The target is a ribbon-helix-helix domain-containing protein from Rhodobacterales.

Target sequence: MTQVPPVPAGRPVKHSLSLRGHRTSVSLEAEFWTAFRALAARRNLALNALAAQIDVRRGDVGLASAIRVAVLADLLDRVEDAGSSDRPPSPVEDFGTDR

Starting nanobody, numbered sequentially along the chain: QVQLVESGGGLVQAGDSLRLSCAASGRTSSLYSVAWFRQAPGKEREFVAAISWLWEFPYYADSVRGRFTISKDNAKNTVNLRMNSLKSEDTAIYYCAARPLERVGRITRARLYAYWGQGTQVTVSS

Modelled complex:
Amino acid sequence: MTQVPPVPAGRPVKHSLSLRGHRTSVSLEAEFWTAFRALAARRNLALNALAAQIDVRRGDVGLASAIRVAVLADLLDRVEDAGSSDRPPSPVEDFGTDR
Amino acid sequence: QVQLVESGGGLVQAGDSLRLSCAASGRTSSLYSVAWFRQAPGKEREFVAAISWLWEFPYYADSVRGRFTISKDNAKNTVNLRMNSLKSEDTAIYYCAARPLERVGRITRARLYAYWGQGTQVTVSS
Repeated sequence: MTQVPPVPAGRPVKHSLSLRGHRTSVSLEAEFWTAFRALAARRNLALNALAAQIDVRRGDVGLASAIRVAVLADLLDRVEDAGSSDRPPSPVEDFGTDR
Repeated sequence: QVQLVESGGGLVQAGDSLRLSCAASGRTSSLYSVAWFRQAPGKEREFVAAISWLWEFPYYADSVRGRFTISKDNAKNTVNLRMNSLKSEDTAIYYCAARPLERVGRITRARLYAYWGQGTQVTVSS
């Protein structure tokens, strides 16, 4: 039985960010604004400070896209892996694709 | 194809500070995170801190939050752990470990880390 995916988020919402003295407009879906603010709070950073950190590291990727990817990357670091133990692994035997 | 070399361990007094470094070489563009784990005598290896490779987001075990700071020096491909307000319970062998991109899961899980250094001893005397 196939699960139905959630209904897509609404239209992107535009907000201004201040990056090292320059104002920049960024459009993100409401869910991403929520996650972006939560990420800043978890890092004890002002939102503009987090945005500036992402801006420095984004390379040629647009800022909105970089924010979405940074939010996703942080959430993936918090996802529990299935059936795993906290015990130190045997390095060779714990590698490869998910089993 | 990633090599990790730790440095900076030693003997210090309680309350002192110490800085560990982990130099990463090889195919470091394939890394997702670098972490410090530690193992005290007679205890299981435990997570200390991690930093995401691209975004440099720090993660800390509760026992070290506020005392330890993890950071990355992009010019030298090193990950540093500055340890302040050291306590006797911080005594352990400290290991640097690196997680490749294909391993998804909680950043604190040692089994996700494919590359490991040899370890550096930190001893905190009271």

Every structure and binding outcome described here was computed, and none was measured.

The first round tried W55Y, and the thing to know is that it left the predicted interaction with the target about where it was. The binder's W55, in CDR2, had rested on a mostly nonpolar patch made of the target's I54, R57, A66, V69 and A70. Tyrosine is a smaller aromatic that might cover some of that surface, but the variant could not be placed reliably, so the tie was an uncertain one. The starting design remained the parent sequence.

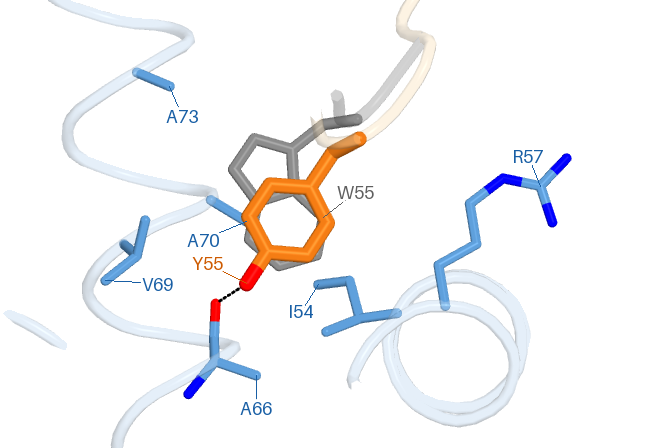
W55Y beside the target's I54, R57, A66, V69 and A70, with the old side chain in gray, the new one in orange and target residues in blue. Here and below, any dashes link polar atoms that lie close in one sampled model; the text goes by what most predictions agree on, which may be fewer bonds.

Summary for T108S, in CDR3: a predicted improvement. The change removed a methyl group and kept the hydroxyl. Neither threonine nor serine made lasting contact with the target, so the contacts did not explain the gain. S108 became part of the parent sequence.

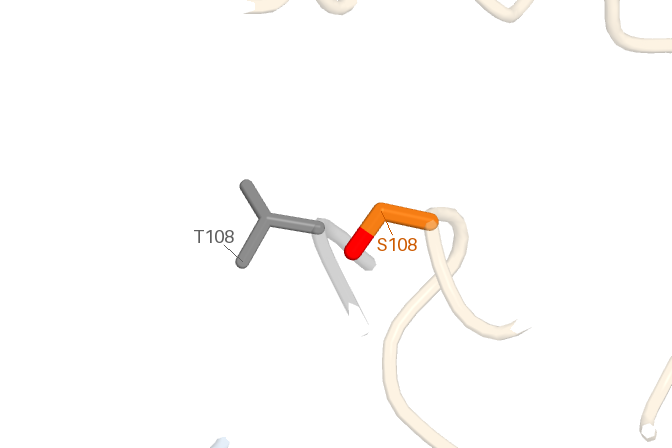
T108S, with no target residue near enough to draw.

In the F57W variant, the binder's modelled hold on the target was weaker. F57, in CDR2, had nestled against the target's L39, R43, L50, A70 and D74. Tryptophan kept most of these neighbors but lost L50, and the binder shifted. Its Y32 picked up a hydrogen bond to the backbone of the target's A73, while its W55 came away from the target's A66. The larger ring probably fitted this site less well, and the change was dropped.

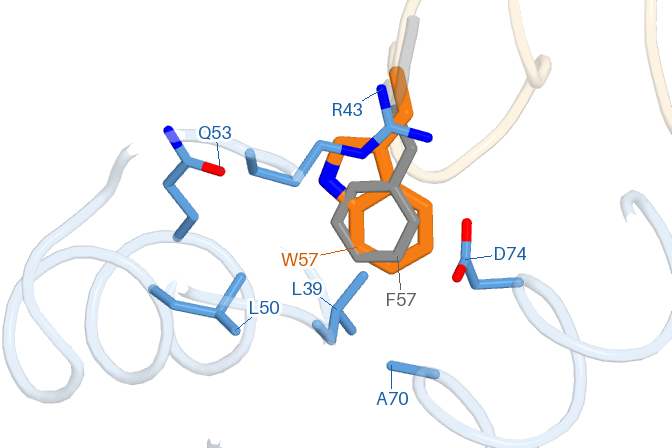
F57W among the target's L39, R43, L50, A70 and D74.

With F57I and R111Y together, the binder was predicted to grip the target far worse. Isoleucine replaced the flat ring at 57 with a shorter, branched side chain, while R111, in CDR3, had no stable contact to lose in the parent sequence. Poorer packing at 57 was a plausible cause, but there was no dependable model of the complex and the changes could not be separated. Neither was kept.

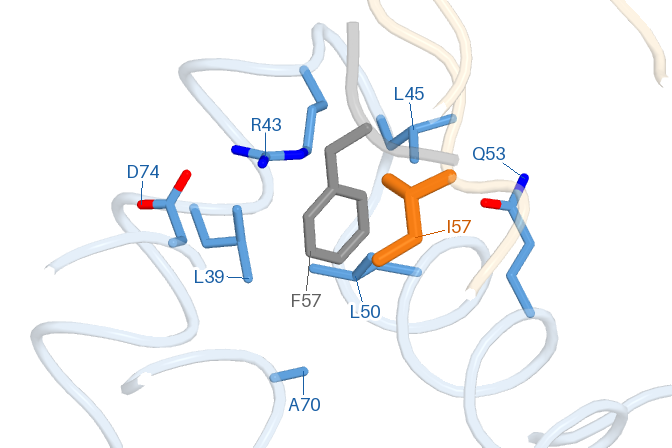
F57I with the target's L39, R43, L50, A70 and D74.

The interaction modelled for G105N lost a great deal of strength against the parent sequence. This CDR3 glycine had only grazed the target's L76 and D77, and the variant had no reliable placement. Glycine takes up little room and allows backbone angles that other residues resist, so asparagine may have crowded the site or bent the loop. G105 stayed.

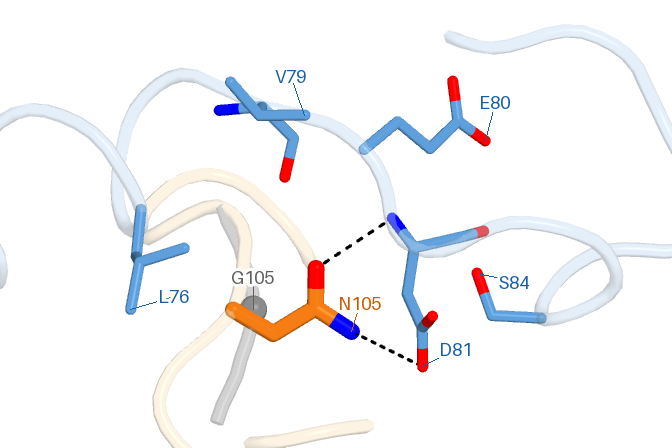
G105N near the target's L76, V79, E80 and D81.

Next came Y113L, which sharply weakened the predicted interaction. Y113 had made no consistent contact with the target, and the variant's position was uncertain, so the contacts offered no explanation. The ring may have supported CDR3 from within the nanobody. It was retained.

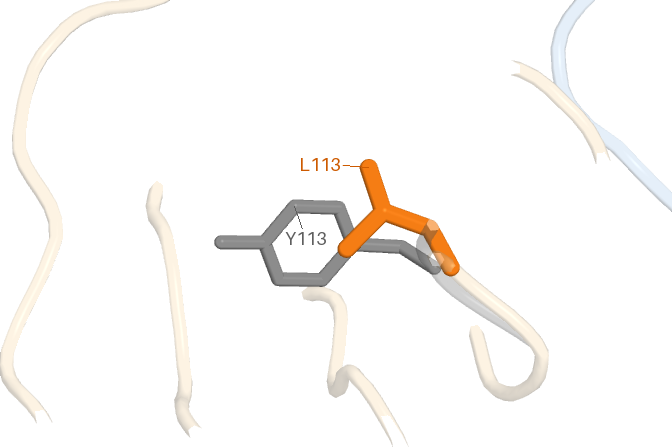
Y113L laid onto the earlier design's pose, with no target residue close enough to show.

Pairing F57W with Y59F was a predicted setback. The binder's Y59, in CDR2, had hydrogen-bonded to the target's R43 and D74 and lain against R43, D77 and R78. Phenylalanine lacks the hydroxyl for such bonds, but F57W had already done harm alone, and this poorly defined complex could not show what each change contributed. Both were discarded.

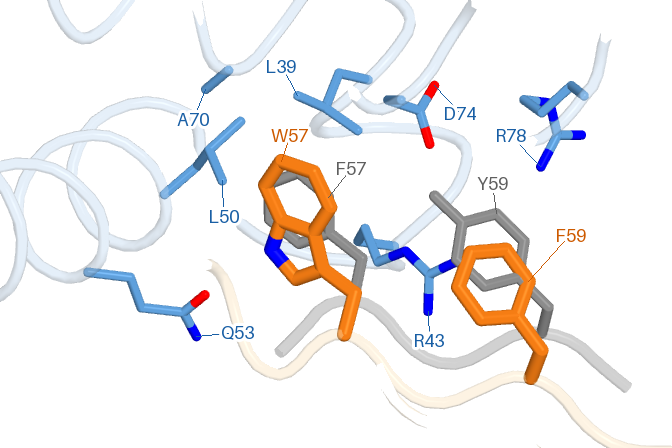
F57W and Y59F with the target's L39, R43, L50, D74 and R78.

With Y59F alone, the binder's computed hold was far weaker. No trustworthy pose emerged, but the only thing removed was a hydroxyl, which suggested that hydrogen bonding to the target's R43 and D74 mattered and that a ring alone was not enough. Why the pair in the previous round had suffered less was unclear. Y59 stayed.

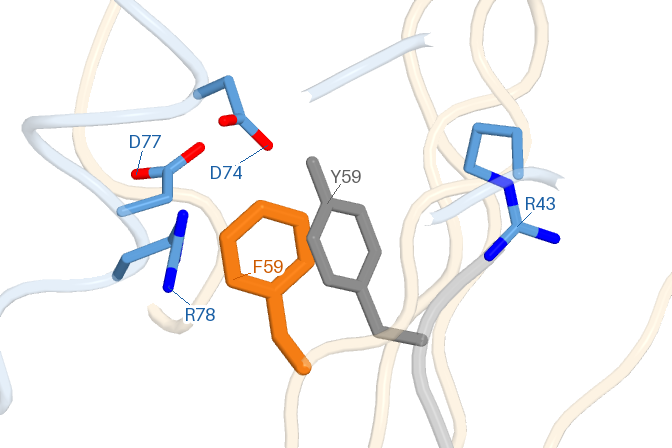
Y59F facing the target's R43, D74, D77 and R78.

With W55T, the binder was expected to grip the target far worse. In the parent sequence, the tryptophan covered the target's I54, R57, A66 and A70. Threonine is small and partly polar, and probably could not span that patch, though the variant's pose was too uncertain to confirm it. The change was rejected.

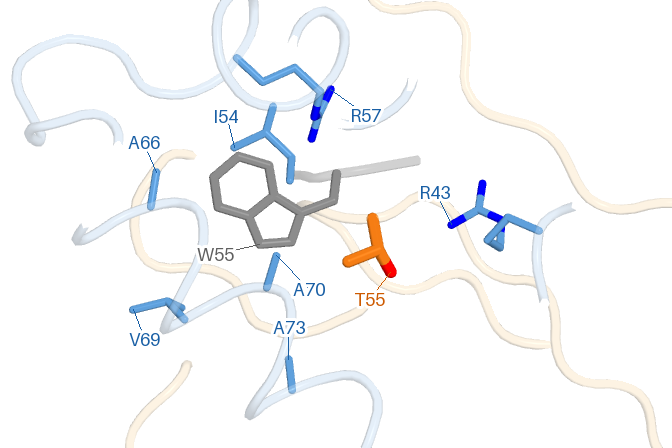
W55T beside the target's I54, R57, A66, V69 and A70.

The I107V variant lost much of the parent sequence's predicted strength. I107, in CDR3, had leaned on the target's D77 and formed a backbone-to-backbone hydrogen bond with it. Valine has the same backbone and just one carbon fewer, so the size of the loss was not obvious from the chemistry. The longer side chain may have helped seat the loop, but no reliable pose was available to check. I107 remained.

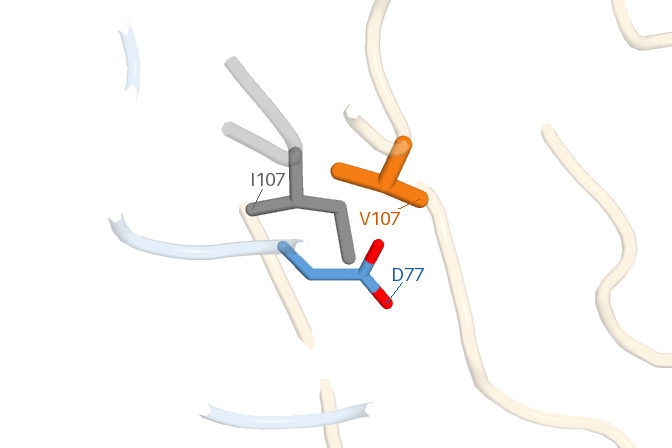
I107V next to the target's D77.

The thing to know about F57K with Y59S is that it greatly weakened the modelled interaction. Lysine brought a positive charge to a site lined by the target's L39, L50 and positively charged R43. Serine kept a hydroxyl at 59, but on a side chain probably too short to reach the target's R43 and D74. Either could have done the damage, and the binder could not be placed with confidence. Neither went forward.

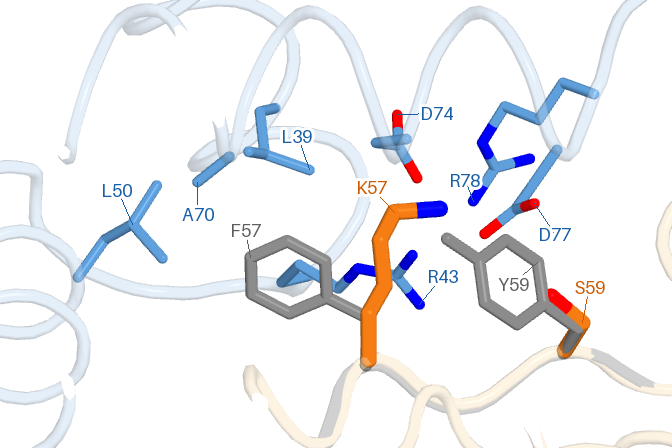
F57K and Y59S laid onto the earlier design's pose, with the target's L39, R43, L50, D74, D77 and R78.

Summary for W55F: a large predicted setback. Phenylalanine kept an aromatic ring for the patch around the target's I54 and A66, yet gave no dependable pose. Since tyrosine had roughly tied, albeit in an earlier parent sequence, size alone seemed an incomplete explanation. A large ring carrying a polar group may suit this position. W55 was kept.

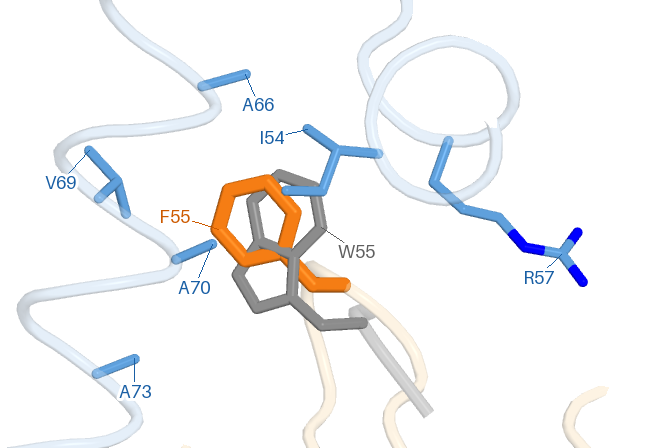
W55F with the target's I54, R57, A66, V69 and A70.

In the variant combining W55F and R99M, the predicted hold was far weaker. The binder's R99, in CDR3, had formed a salt bridge with the target's D77, which uncharged methionine cannot do. But W55F had been very costly by itself, and the complex was poorly defined, so this round said little about position 99. Both changes were dropped.

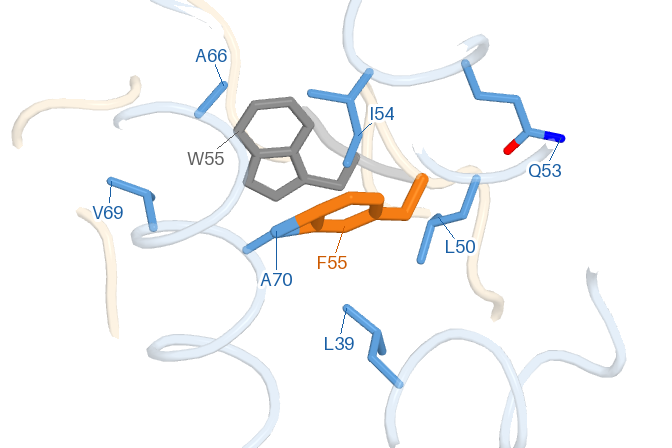
W55F near the target's L39, L50, I54, A66, V69 and A70.

With L54R, the binder gripped the target better in the prediction. The CDR2 leucine had only brushed the target's R57, whereas arginine reached a hydrogen bond with the backbone of the target's R58. The binder shifted, and its W55 also came to rest on R58. A long hydrogen-bond donor seemed to suit this spot despite the positive charges nearby, probably because its partner was the backbone. R54 joined S108 in the parent sequence.

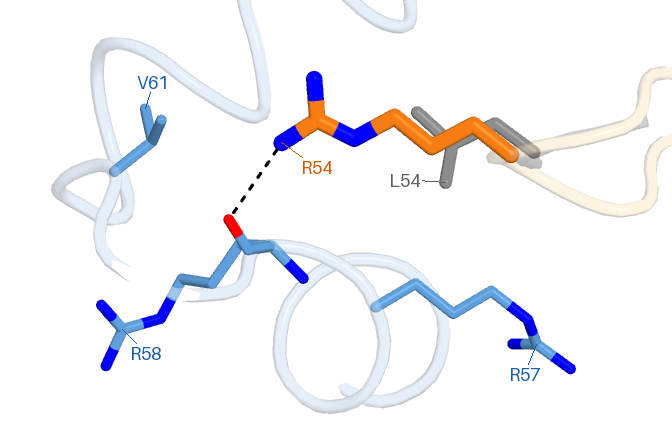
L54R beside the target's R57, R58 and V61.

The interaction computed for E56G with R99K fell far below that of the parent sequence. The binder's E56, in CDR2, had lain against the target's R57 in a salt bridge, and its R99 had paired with the target's D77. Glycine and lysine scarcely reached those partners. The binder moved, gaining hydrogen bonds from Y32 to the target's A73 backbone and D77, and from Y59 to D77. These apparently could not replace the lost charge pairs, and neither change was adopted.

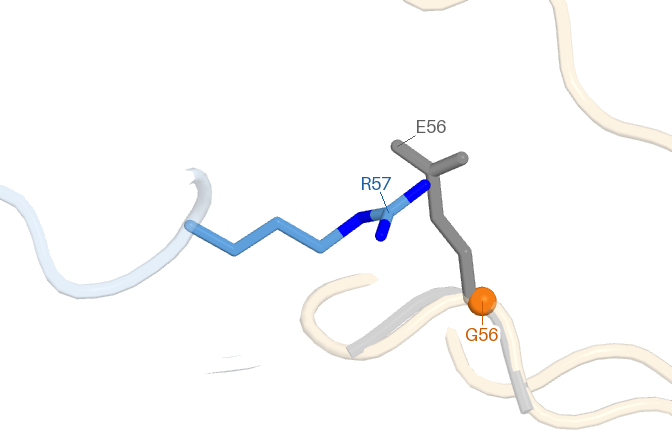
E56G opposite the target's R57.

R99K on its own weakened the predicted interaction. Lysine kept the positive charge but made no lasting contact with the target's D77, which gained a hydrogen bond from the binder's Y32. Arginine's longer reach and forked tip probably mattered as well as its charge. The loss was smaller than in the previous round, suggesting that E56G had added a cost of its own. R99 stayed.

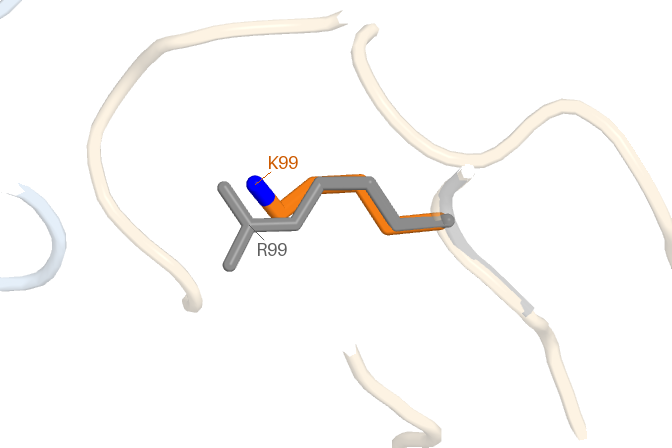
R99K with the old binder laid onto the new pose and no target residue near enough to draw.

Summary for F57L: a modelled setback. Leucine still touched the target's L39, R43 and D74 but lost L50 and A70, and the pose moved. With both a larger and a smaller hydrophobic residue falling short, the site seemed to favor phenylalanine's particular shape. F57 was retained.

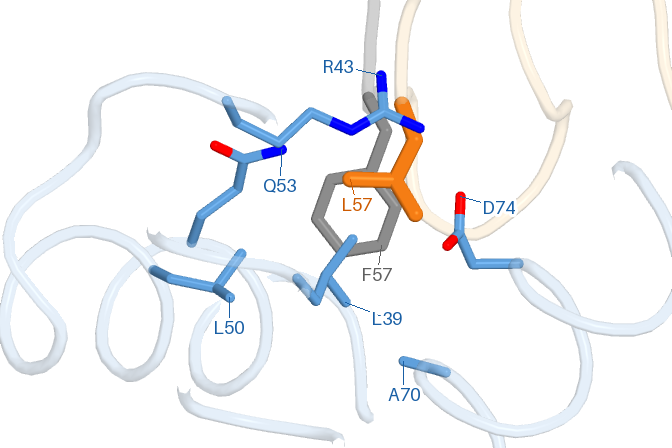
F57L among the target's L39, R43, L50, A70 and D74.

In the variant carrying Y32G and S52N, the binder's predicted hold was far stronger. Y32, in CDR1, had skimmed the target's A73, L76 and D77, and glycine made no regular contact there. In CDR2, S52 had hardly reached the target's D77, while the longer asparagine hydrogen-bonded to it. The binder also shifted. Removing the bulky ring may have let it settle as the amide supplied a new bond, but neither change was tested alone, so the credit belonged to the pair. Both entered the parent sequence.

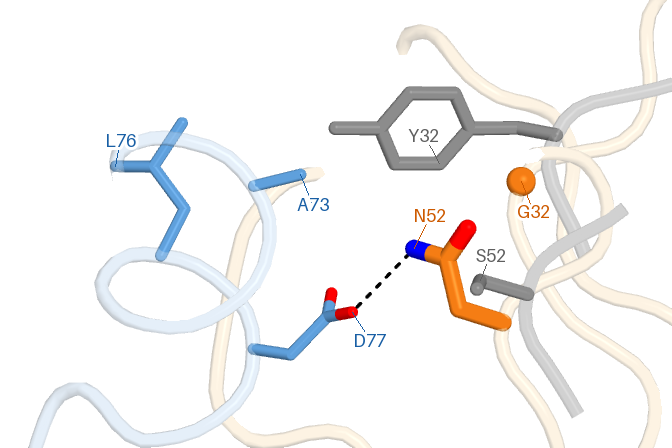
S52N and Y32G with the target's A73, L76 and D77.

With Y59R and R99Y, the binder was predicted to grip far worse. Y59 had by then been hydrogen-bonding to the target's R43, D74 and D77. Arginine lost those bonds and, though still lying against the target's D77 and R78, put its positive charge close to that of R78. Tyrosine at 99 gave up the salt bridge to D77. As the pose shifted, the binder also lost the N52 bond to D77, the P58 backbone bond to R43 and the packing of V104 on the target's L76. Either change could have started this unravelling, and neither was kept.

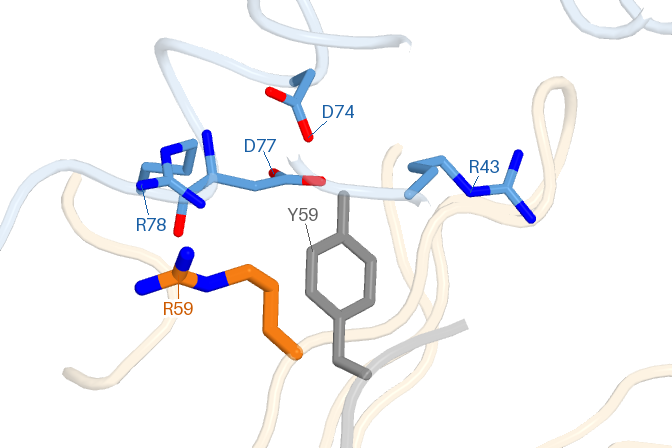
Y59R facing the target's R43, D74, D77 and R78.

The best design overall carried Y32G, S52N, L54R and T108S. It was predicted to bind far better than the starting nanobody, with a confidently modelled interface.

Final sequence: QVQLVESGGGLVQAGDSLRLSCAASGRTSSLGSVAWFRQAPGKEREFVAAINWRWEFPYYADSVRGRFTISKDNAKNTVNLRMNSLKSEDTAIYYCAARPLERVGRISRARLYAYWGQGTQVTVSS

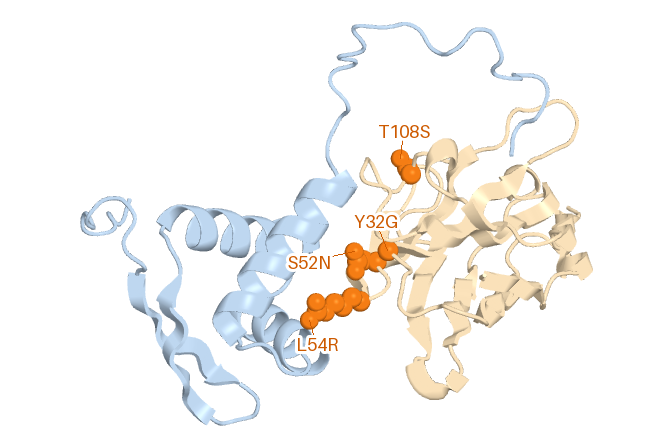
The whole final complex, with the target in pale blue, the binder in pale orange and the side chains that differ from the start as orange spheres.

For this target, the predictions favored a CDR2 with well-fitted aromatic residues. The binder's W55 covered the patch around the target's I54, A66, V69 and A70, with tyrosine only an uncertain alternative. F57 fitted against the target's L39, R43, L50 and A70, and Y59 supplied a ring and a hydroxyl among the target's R43, D74, D77 and R78.

Around these, the models favored well-placed polar partners. The target's D77 was the hub, engaged by the binder's N52, Y59, R99 and the backbone of I107, with asparagine at 52 favored in combination with glycine at 32. The binder's R54 reached the target's R58 backbone, and its E56 paired with the target's R57. Its R106 and R109 met the target's E80 and D81, although those positions were never varied. Serine was preferred at 108 for reasons the contacts did not reveal.

The predictions argued against resizing F57, putting threonine or phenylalanine at 55, removing the Y59 hydroxyl or swapping R99 for lysine. Less directly, they disfavored losing the acid at 56 or placing a positive charge beside the target's R78. They also favored leaving the binder's G105, I107 and Y113 alone, since even a subtle change, or one with little or no direct contact, could carry a large predicted cost.